# A minibinder interface with a Flavobacteriaceae glycosyltransferase 2-like domain-containing protein

Target, possibly one domain of the full protein: MKTGIILLFFNDEKEITENYFKVFLNNRASNFCFVNNASKDKTLDKLKEIKKFNYKNISIIDIKRNKGKNAAIKAGVRYLKNNEDFNSIVYFEFSKYRKHKNPEHLLQCIDDNKKVINIISKASNRKILKNVFSLEEIIK

Starting minibinder, 67 residues: SEEFDRYFKKLSPEQQERLLAILKANPKWKVQFEEFPEPGGYAKIYAIVWDEDGDFVTVFSNIYPVQ

In silico complex, binder last:
């Protein structure tokens, strides 16, 4: 089962640290798409520095004008689907989860719920973004 | 129903309250329960909420000990 993970970033310069992303760099079960939603600080620069340590499983999407969260999600989904087939895609806002959980725990929560995510993806009548879920929808 | 109550009670009290509020506000929405074994004599229960059109709304999960 292949899962795509979208992280949404906006003005997160001070929250982006290399140590936080170490578990992302070593994760081979998922592809990551970091979406920079028109940040005005050095968020994009820091994401590019992290990307230098990633070989194949992290991609960066740089949105030049902020057209809202929904547009940023769709851009990440389009990028991931153009490159590979995924059973599901999970997205979350980086700032919302940076302080509450370490990244290893977040990735483990997604992995622990893969079976139900697959059931929902196959059974849903949703036509748009059928297999795309927010982290909040999954971890209640 | 007896089936619903059996699974429903495996959710946490907070999840039970939230699920009942959702169903009260949306009487045509439905709940699907799924259960999986976990290590150590535990199980994981999922309560999947579907709207009247069969679109996914939300899911609750809880880990509880199997007797």
């Amino acid at each position: 089962m292949k899962t795509g993970i979208i992280l949404l970033f906006f003005n997160d310069e001070k929250e982006i640290t290399e140590n936080y992303f170490k578990v992302f760099l070593n994760n081979r079960a998922s592809n990551f798409c970091f979406v920079n939603n028109a940040s005005k600080d050095k968020t994009l620069d820091k994401l590019k520095e992290i990307k230098k340590f990633n070989y194949k499983n992290i991609s960066i999407i740089d949105i030049k004008r902020n057209k809202g969260k929904n547009a940023a999600i769709k851009a990440g989904v389009r990028y991931l689907k153009n490159n590979e087939d995924f059973n599901s895609i999970v997205y979350f806002e980086f700032s919302k989860y940076r302080k509450h959980k370490n990244p290893e725990h977040l990735l483990q929560c997604i992995d622990d719920n893969k079976k139900v995510i697959n059931i929902i993806s196959k059974a849903s009548n949703r036509k748009i973004l059928k297999n795309v879920f927010s982290l909040e929808e999954i971890i209640k | 129903s007896e089936e619903f109550d059996r699974y429903f009670k495996k959710l946490s009290p907070e999840q039970q309250e939230r699920l009942l509020a959702i169903l009260k506000a949306n009487p045509k929405w439905k709940v699907q329960f799924e259960e999986f074994p976990e290590p150590g004599g535990y199980a994981k229960i999922y309560a999947i909420v579907w709207d009247e059109d069969g679109d996914f709304v939300t899911v609750f999960s809880n880990i509880y000990p199997v007797q």

The site comprised a helical stretch of the target from Asp112 to Ala123, the Ser124–Arg126 loop, Phe133, and the C-terminal residues Glu136–Lys140. The binder's first two strands faced the helix, its loop at positions 53–56 met the target loop, and its third strand lay beside the C-terminal residues.

All structures and binding effects described here were computed, not measured. Each mutant was made from, and compared with, the parent sequence, meaning the best design up to that point.

## The strands facing the target's helix and C-terminus

The swap F60H replaced a third-strand phenylalanine that only grazed target Lys140. It was predicted to be harmless but no real help, and was not kept. His60 brushed the same lysine, suggesting that this marginal contact accommodated either ring.

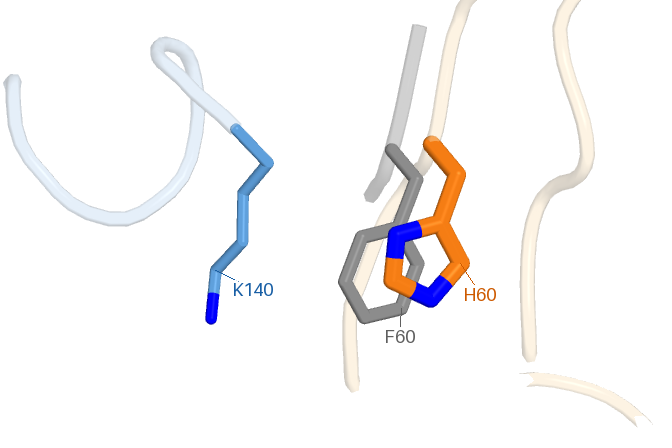
F60H beside target Lys140, with the old side chain gray, the new one orange and the target's residues blue. Dashes in these pictures mark polar contacts in a single prediction; the discussion ignores those that don't recur across predictions.

The next mutant combined K44Q, W50Y, V59I and S61D. Binder Lys44 had hydrogen-bonded to target Asn113, Trp50 had covered Ile120, Ala123 and Ser124, Val59 had rested on Ile138, and Ser61 had skimmed Asn113 and Lys140. Predicted affinity decreased sharply, and no reliable binding arrangement emerged. A smaller ring at 50 or extra bulk at 59 may have spoiled the hydrophobic fit, although neither swap was isolated.

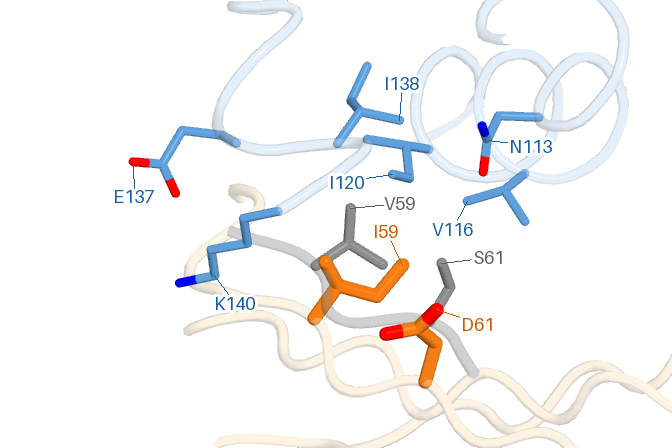
V59I and S61D, with target Asn113, Val116, Ile120, Glu137, Ile138 and Lys140.

## Binder position 56 and its surroundings

F56W enlarged a binder loop residue whose ring lay against target Ile120, Phe133 and Glu137, and whose backbone hydrogen-bonded to Arg126. The calculation disfavored it. Trp56 retained those contacts and also leaned on Arg126, so the extra contact brought no net benefit. The indole may have been too bulky to sit comfortably.

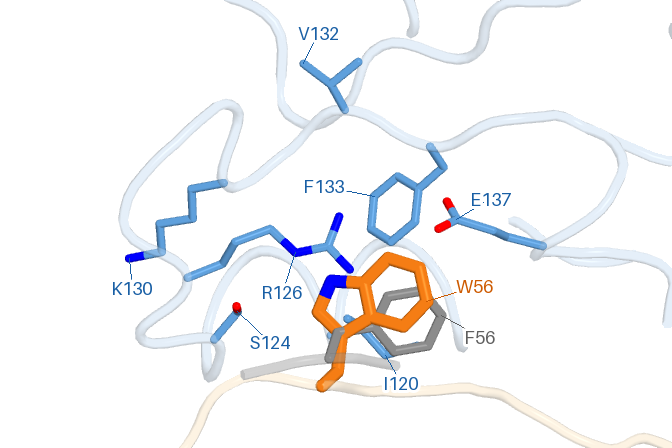
F56W among target residues including Ile120, Arg126, Phe133 and Glu137.

F56L exchanged the same ring, set against target Ile120, Phe133 and Glu137, for a smaller aliphatic side chain. Predicted affinity increased, and this mutant became the parent sequence. Leu56 kept the contacts with Ile120 and Phe133 and the backbone bond to Arg126. Nearby, binder Asp55 gained a salt bridge to target Arg126, and binder Val59 gained a main-chain hydrogen bond with Glu137. Leucine probably covered the hydrophobic patch while letting the neighboring residues settle closer.

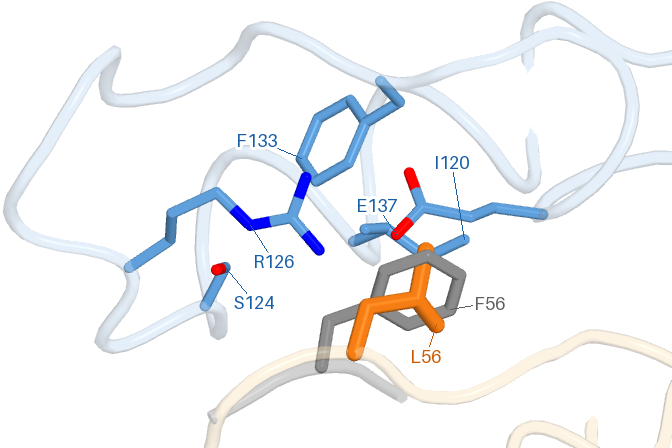
F56L with target Ile120, Ser124, Arg126, Phe133 and Glu137.

E34L, D55E, L56N and F60L were then made together. In the new parent sequence, Glu34 lay against target Ile119, Asp55 paired with Arg126, Leu56 met Ile120 and Phe133, and Phe60 rested on Lys140. By the model, this mutant was far less likely to bind, and its placement was uncertain. Polar asparagine on a hydrophobic patch was a plausible cause, though the other swaps could have contributed.

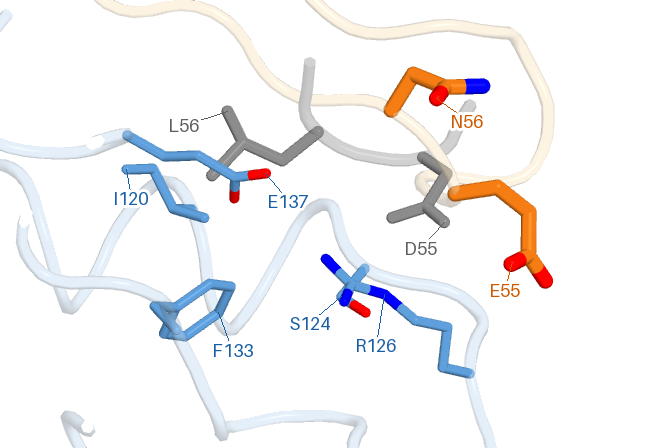
L56N and D55E near target Ile120, Ser124, Arg126, Phe133 and Glu137.

Another mutant carried R18T, Y46H, L56F and V57E. Binder Arg18 had sat near the like charge of target Lys140, while Tyr46 had hydrogen-bonded to Asn113 and lain against it and Val116. Leu56 had covered target Ile120 and Phe133, and Val57 had just reached Glu137. The set was strongly disfavored, with no dependable docking. Any relief of repulsion at 18 was apparently outweighed, perhaps by shortening Tyr46, restoring the ring at 56 or placing an acid beside target Glu137.

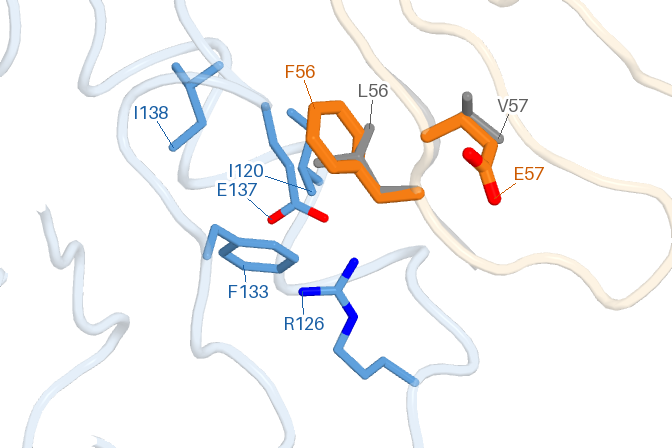
L56F and V57E overlaid on the parent sequence's pose, with target Ile120, Arg126, Phe133, Glu137 and Ile138.

Q15D, W29Y, D55N and T58R mostly concerned peripheral binder residues. Gln15 had brushed target Lys140, Trp29 had lacked a lasting contact, and Thr58 had lightly met Glu136, Glu137 and Lys140, whereas Asp55 had held the salt bridge to Arg126. Together the swaps were predicted to diminish binding greatly, leaving no well-defined complex. Neutralizing position 55 would remove its ion pair, but the loss could not be assigned to that swap alone.

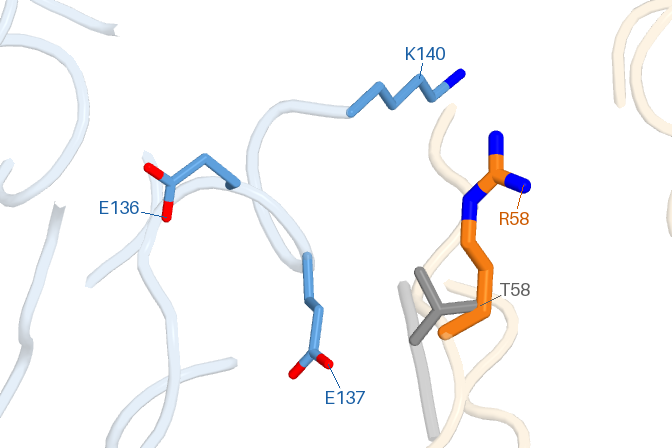
T58R beside target Glu136, Glu137 and Lys140.

## The turn at target Asn125 and the interface rim

G54I put a branched side chain on a binder glycine that shared a main-chain hydrogen bond with target Asn125. The swap was predicted to be very harmful. Ile54 kept that bond and pressed against Asn125, but binder Asp53 lost its own backbone bond to that residue. Isoleucine allows fewer backbone conformations than glycine and may have strained the turn in this particular sequence.

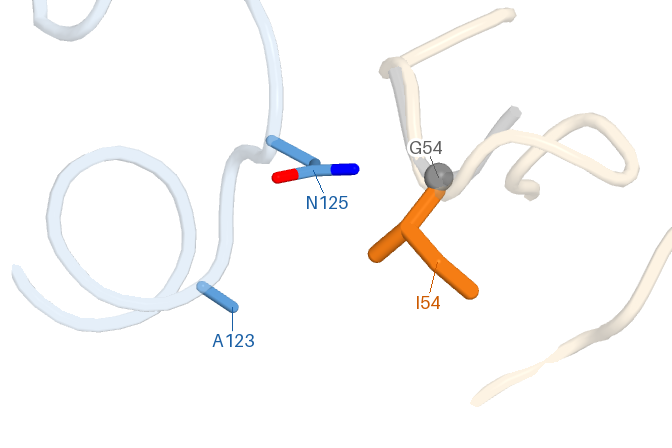
G54I with target Ala123 and Asn125.

D53Y changed the adjacent binder residue, which reached target Asn125 through its backbone. Predicted affinity decreased, and the parent sequence stayed as it was. Tyr53 made the same hydrogen bond, so the contacts did not explain the decline.

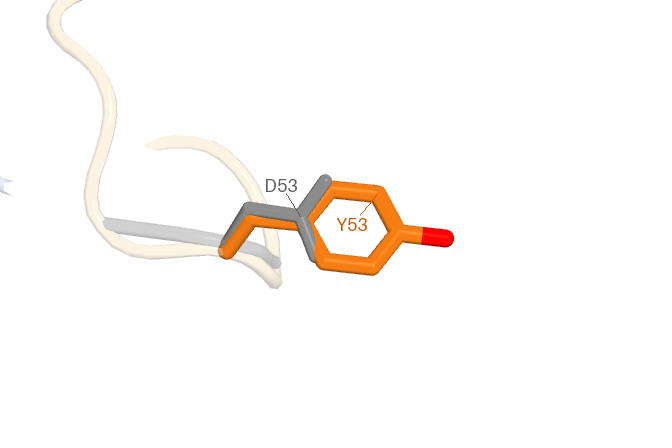
D53Y, with no target residue near enough to be drawn.

D53Y and G54I next appeared together with Q15N and E34S. Binder Asp53 and Gly54 had made backbone bonds to target Asn125, Gln15 had grazed Lys140, and Glu34 had rested on Ile119. The calculation favored this combination, and all four swaps were carried into the parent sequence.

Tyr53 and Ile54 both held their backbone bonds to Asn125, while Asn15 and Ser34 made only glancing contact with Lys140 and Ile119, respectively. Binder Arg18 was no longer close to target Lys140. Reduced repulsion may have helped, or the turn swaps may have accommodated each other, but no single swap could be credited. Two swaps predicted to be harmful separately had become acceptable in this company.

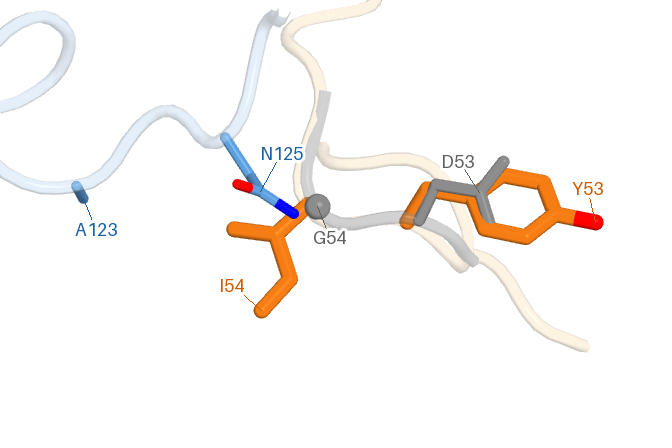
G54I and D53Y with target Ala123 and Asn125.

## Contacts with target Arg126, Asn113 and the Ile120 patch

D55W replaced the binder aspartate that lay against target Arg126 and formed a salt bridge with it. The mutant was much less likely to bind, according to the model, and could not be placed with confidence. Tryptophan offered the arginine no countercharge and added considerable bulk, either of which could have unsettled the loop.

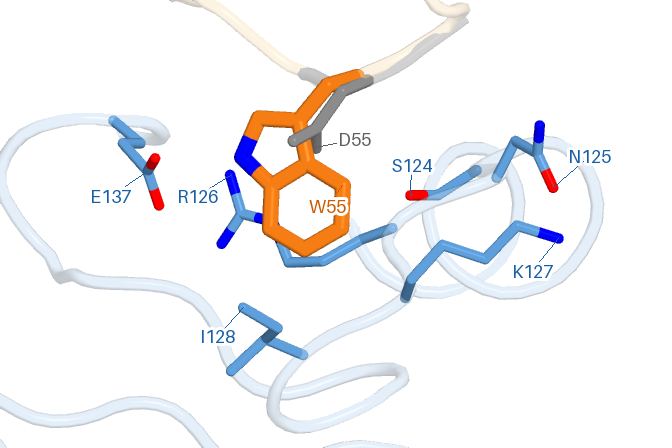
D55W overlaid on the parent sequence's pose, with target residues including Asn125, Arg126 and Lys127.

Y46E removed the second-strand tyrosine that hydrogen-bonded to target Asn113 and nestled against Asn113 and Val116. Predicted affinity fell steeply, and no convincing complex formed. Glutamate probably could not replace the ring's broad surface, and its charge may have been repelled by nearby target Asp112.

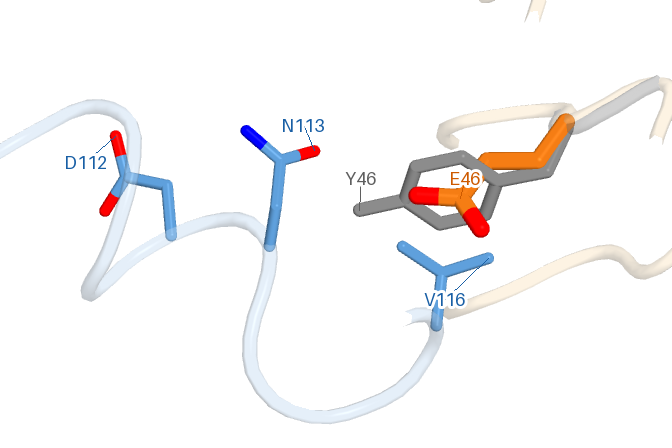
Y46E superimposed on the parent sequence's pose, beside target Asp112, Asn113 and Val116.

L56F restored the original phenylalanine where binder Leu56 now contacted target Ile120, Phe133 and Glu137. The reversal was heavily disfavored, and the binder's position became uncertain. This agreed with the earlier preference for leucine. Since the starting design had accommodated phenylalanine, the intervening swaps may have left less room for it.

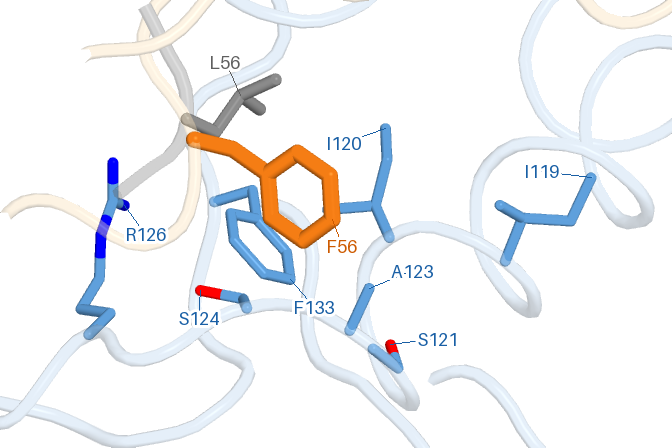
L56F laid onto the parent sequence's pose, with target residues including Ile120, Arg126 and Phe133.

## The third strand along target Glu136–Lys140

V59S altered a binder residue that sat on target Ile138 and shared a main-chain hydrogen bond with Glu137. It was predicted to diminish binding severely, with no trustworthy arrangement of the chains. Serine can in principle make the same backbone bond, so the likelier losses were valine's hydrophobic surface and its preference for a strand conformation.

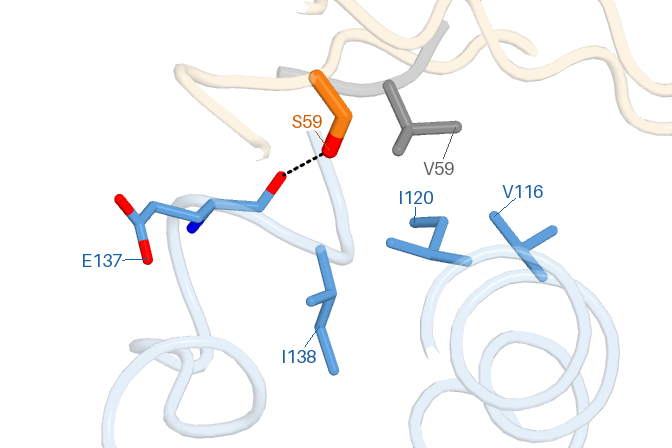
V59S with target Val116, Ile120, Glu137 and Ile138.

T58R, now made alone, lengthened a binder residue in light contact with target Glu136, Glu137 and Lys140. Predicted affinity dropped markedly, and the model found no secure placement. The nearby glutamates were not enough to make arginine useful. Repulsion from Lys140, crowding or the loss of a strand-favoring threonine might have been responsible.

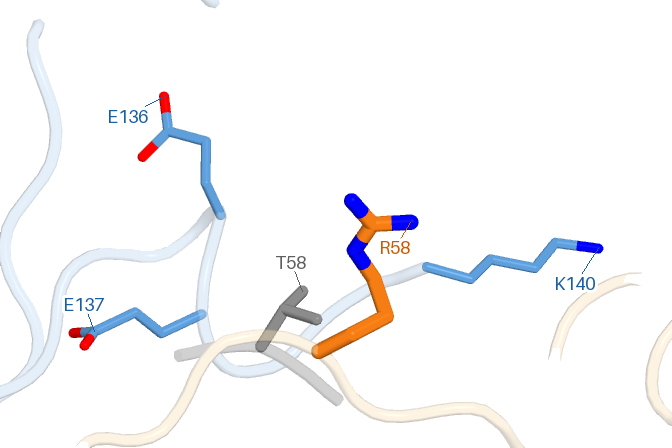
T58R near target Glu136, Glu137 and Lys140.

## The sheet face against the target helix

F36W, Y46Q, W50Y and V59R spanned all three binder strands. Phe36 had lain against target Lys115 and Ile119, Tyr46 against Asn113 and Val116, Trp50 against Ile120, Ala123 and Ser124, and Val59 against Ile138. The calculation strongly disfavored the mutant and gave no clear binding mode. Losing the ring at 46 and putting a charge on target Ile138 were both plausible, but inseparable, causes.

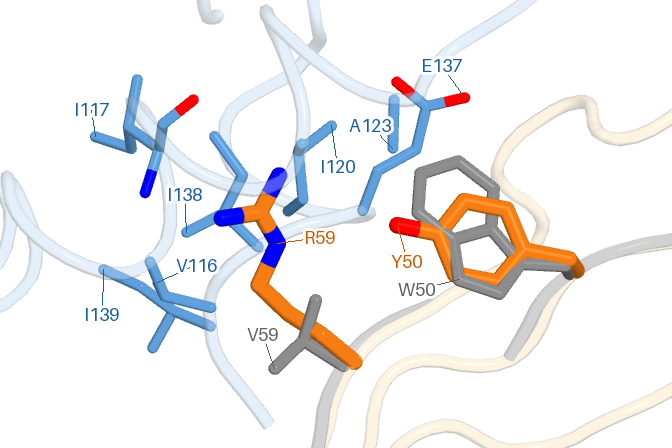
V59R and W50Y overlaid on the parent sequence's pose, with target residues including Ile120, Ala123 and Ile138.

F36Y, Y46W, D55E and V59I each enlarged a binder side chain within its chemical class. Phe36 had met target Lys115 and Ile119, Tyr46 had engaged Asn113 and Val116, Asp55 had paired with Arg126, and Val59 had covered Ile138. The combination was predicted to be highly harmful, and its docking was unresolved. Size and shape seemed to matter beyond chemical class at one or more of these positions.

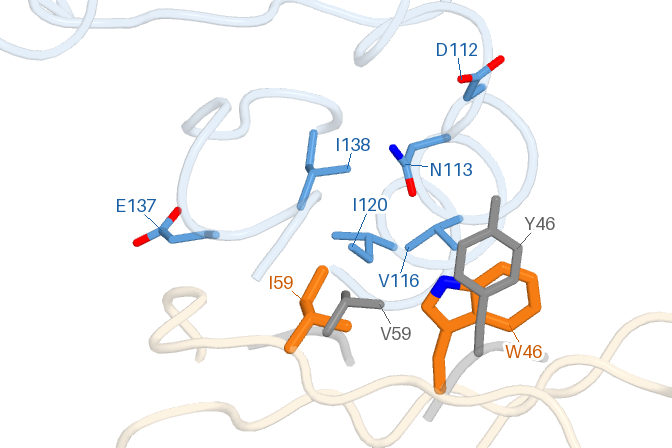
V59I and Y46W with target Asp112, Asn113, Val116, Ile120, Glu137 and Ile138.

## The binder loop over target Ile120 and Phe133

L56R introduced a charge where binder Leu56 touched target Ile120, Phe133 and Glu137 and bonded through its backbone to Arg126. A large decrease in predicted affinity followed. The binder shifted, leaving Arg56 without a stable contact. Binder Lys44 and Tyr46 let go of target Asn113, and Lys44 formed a salt bridge with Asp112 instead. Binder Gln32 and Ser34 settled against target Ala123 and Ile119, respectively. The hydrophobic patch probably could not accommodate arginine, and the new contacts did not compensate.

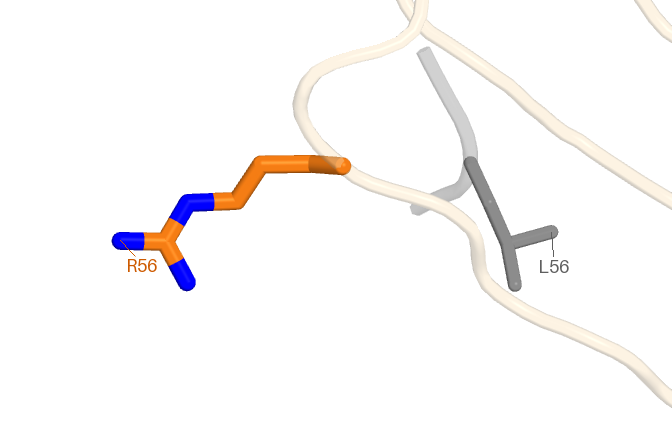
L56R with the old binder laid onto the new pose and no target residue near enough to be drawn.

N15D, I54G, L56F and T58R were combined in a further mutant. Binder Asn15 had skimmed target Lys140, Ile54 had bonded to the Asn125 backbone, Leu56 had occupied the Ile120 patch, and Thr58 had brushed Glu136, Glu137 and Lys140. By the model, binding became far less likely.

Gly54 and Phe56 preserved their predecessors' contacts, Asp15 had no persistent partner, and Arg58 only grazed Glu137. Binder Asp55 traded its salt bridge for a hydrogen bond to the Arg126 backbone, and Phe60 no longer rested on Lys140. Asp55 had behaved this way in the starting design, hinting that phenylalanine at 56 hindered the ion pair, though the other swaps could have played a part.

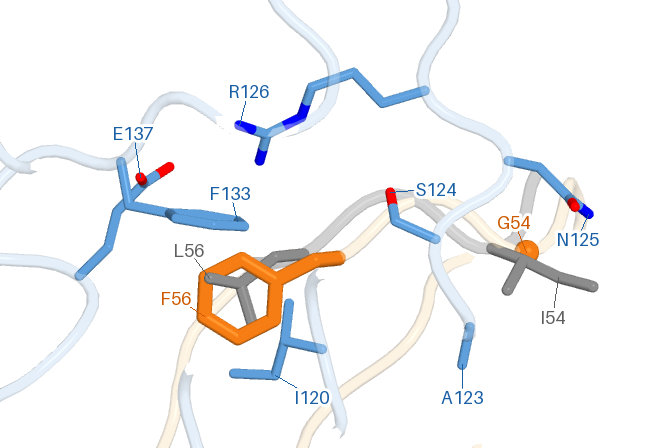
L56F and I54G with target residues including Ile120, Asn125, Arg126, Phe133 and Glu137.

## The whole interface

The best design carried F56L together with Q15N, E34S, D53Y and G54I. Its predicted binding was far better than that of the starting design, and its interface was modelled with confidence.

Final sequence: SEEFDRYFKKLSPENQERLLAILKANPKWKVQFSEFPEPGGYAKIYAIVWDEYIDLVTVFSNIYPVQ

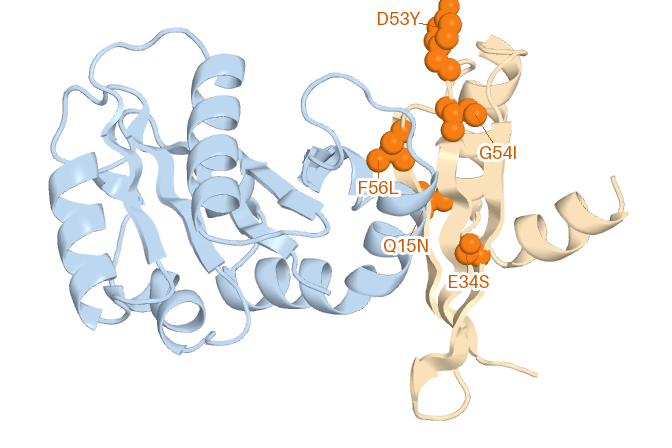
The final complex, with the target pale blue, the binder pale orange and side chains that differ from the start as orange spheres.

The predictions favored a largely hydrophobic sheet face against the target helix: binder Phe36 on Lys115 and Ile119, Ile48 on Val116 and Ile120, and Trp50 on Ile120, Ala123 and Ser124. Binder Lys44 and Tyr46 supplied hydrogen bonds to target Asn113. Of these positions, only 46 was changed alone, and tyrosine was strongly preferred to glutamate.

In the binder's loop and third strand, the calculation favored aspartate at 55 for target Arg126, a medium-sized aliphatic leucine at 56 for Ile120 and Phe133, and valine at 59 for Ile138, with its backbone paired to Glu137. Positions 53 and 54 held target Asn125 through the backbone, and their new side chains were favored only as part of the four-swap set.

The predictions argued against an aromatic ring or arginine at 56, tryptophan at 55, serine at 59 and arginine at 58, and against enlarging several interface side chains at once.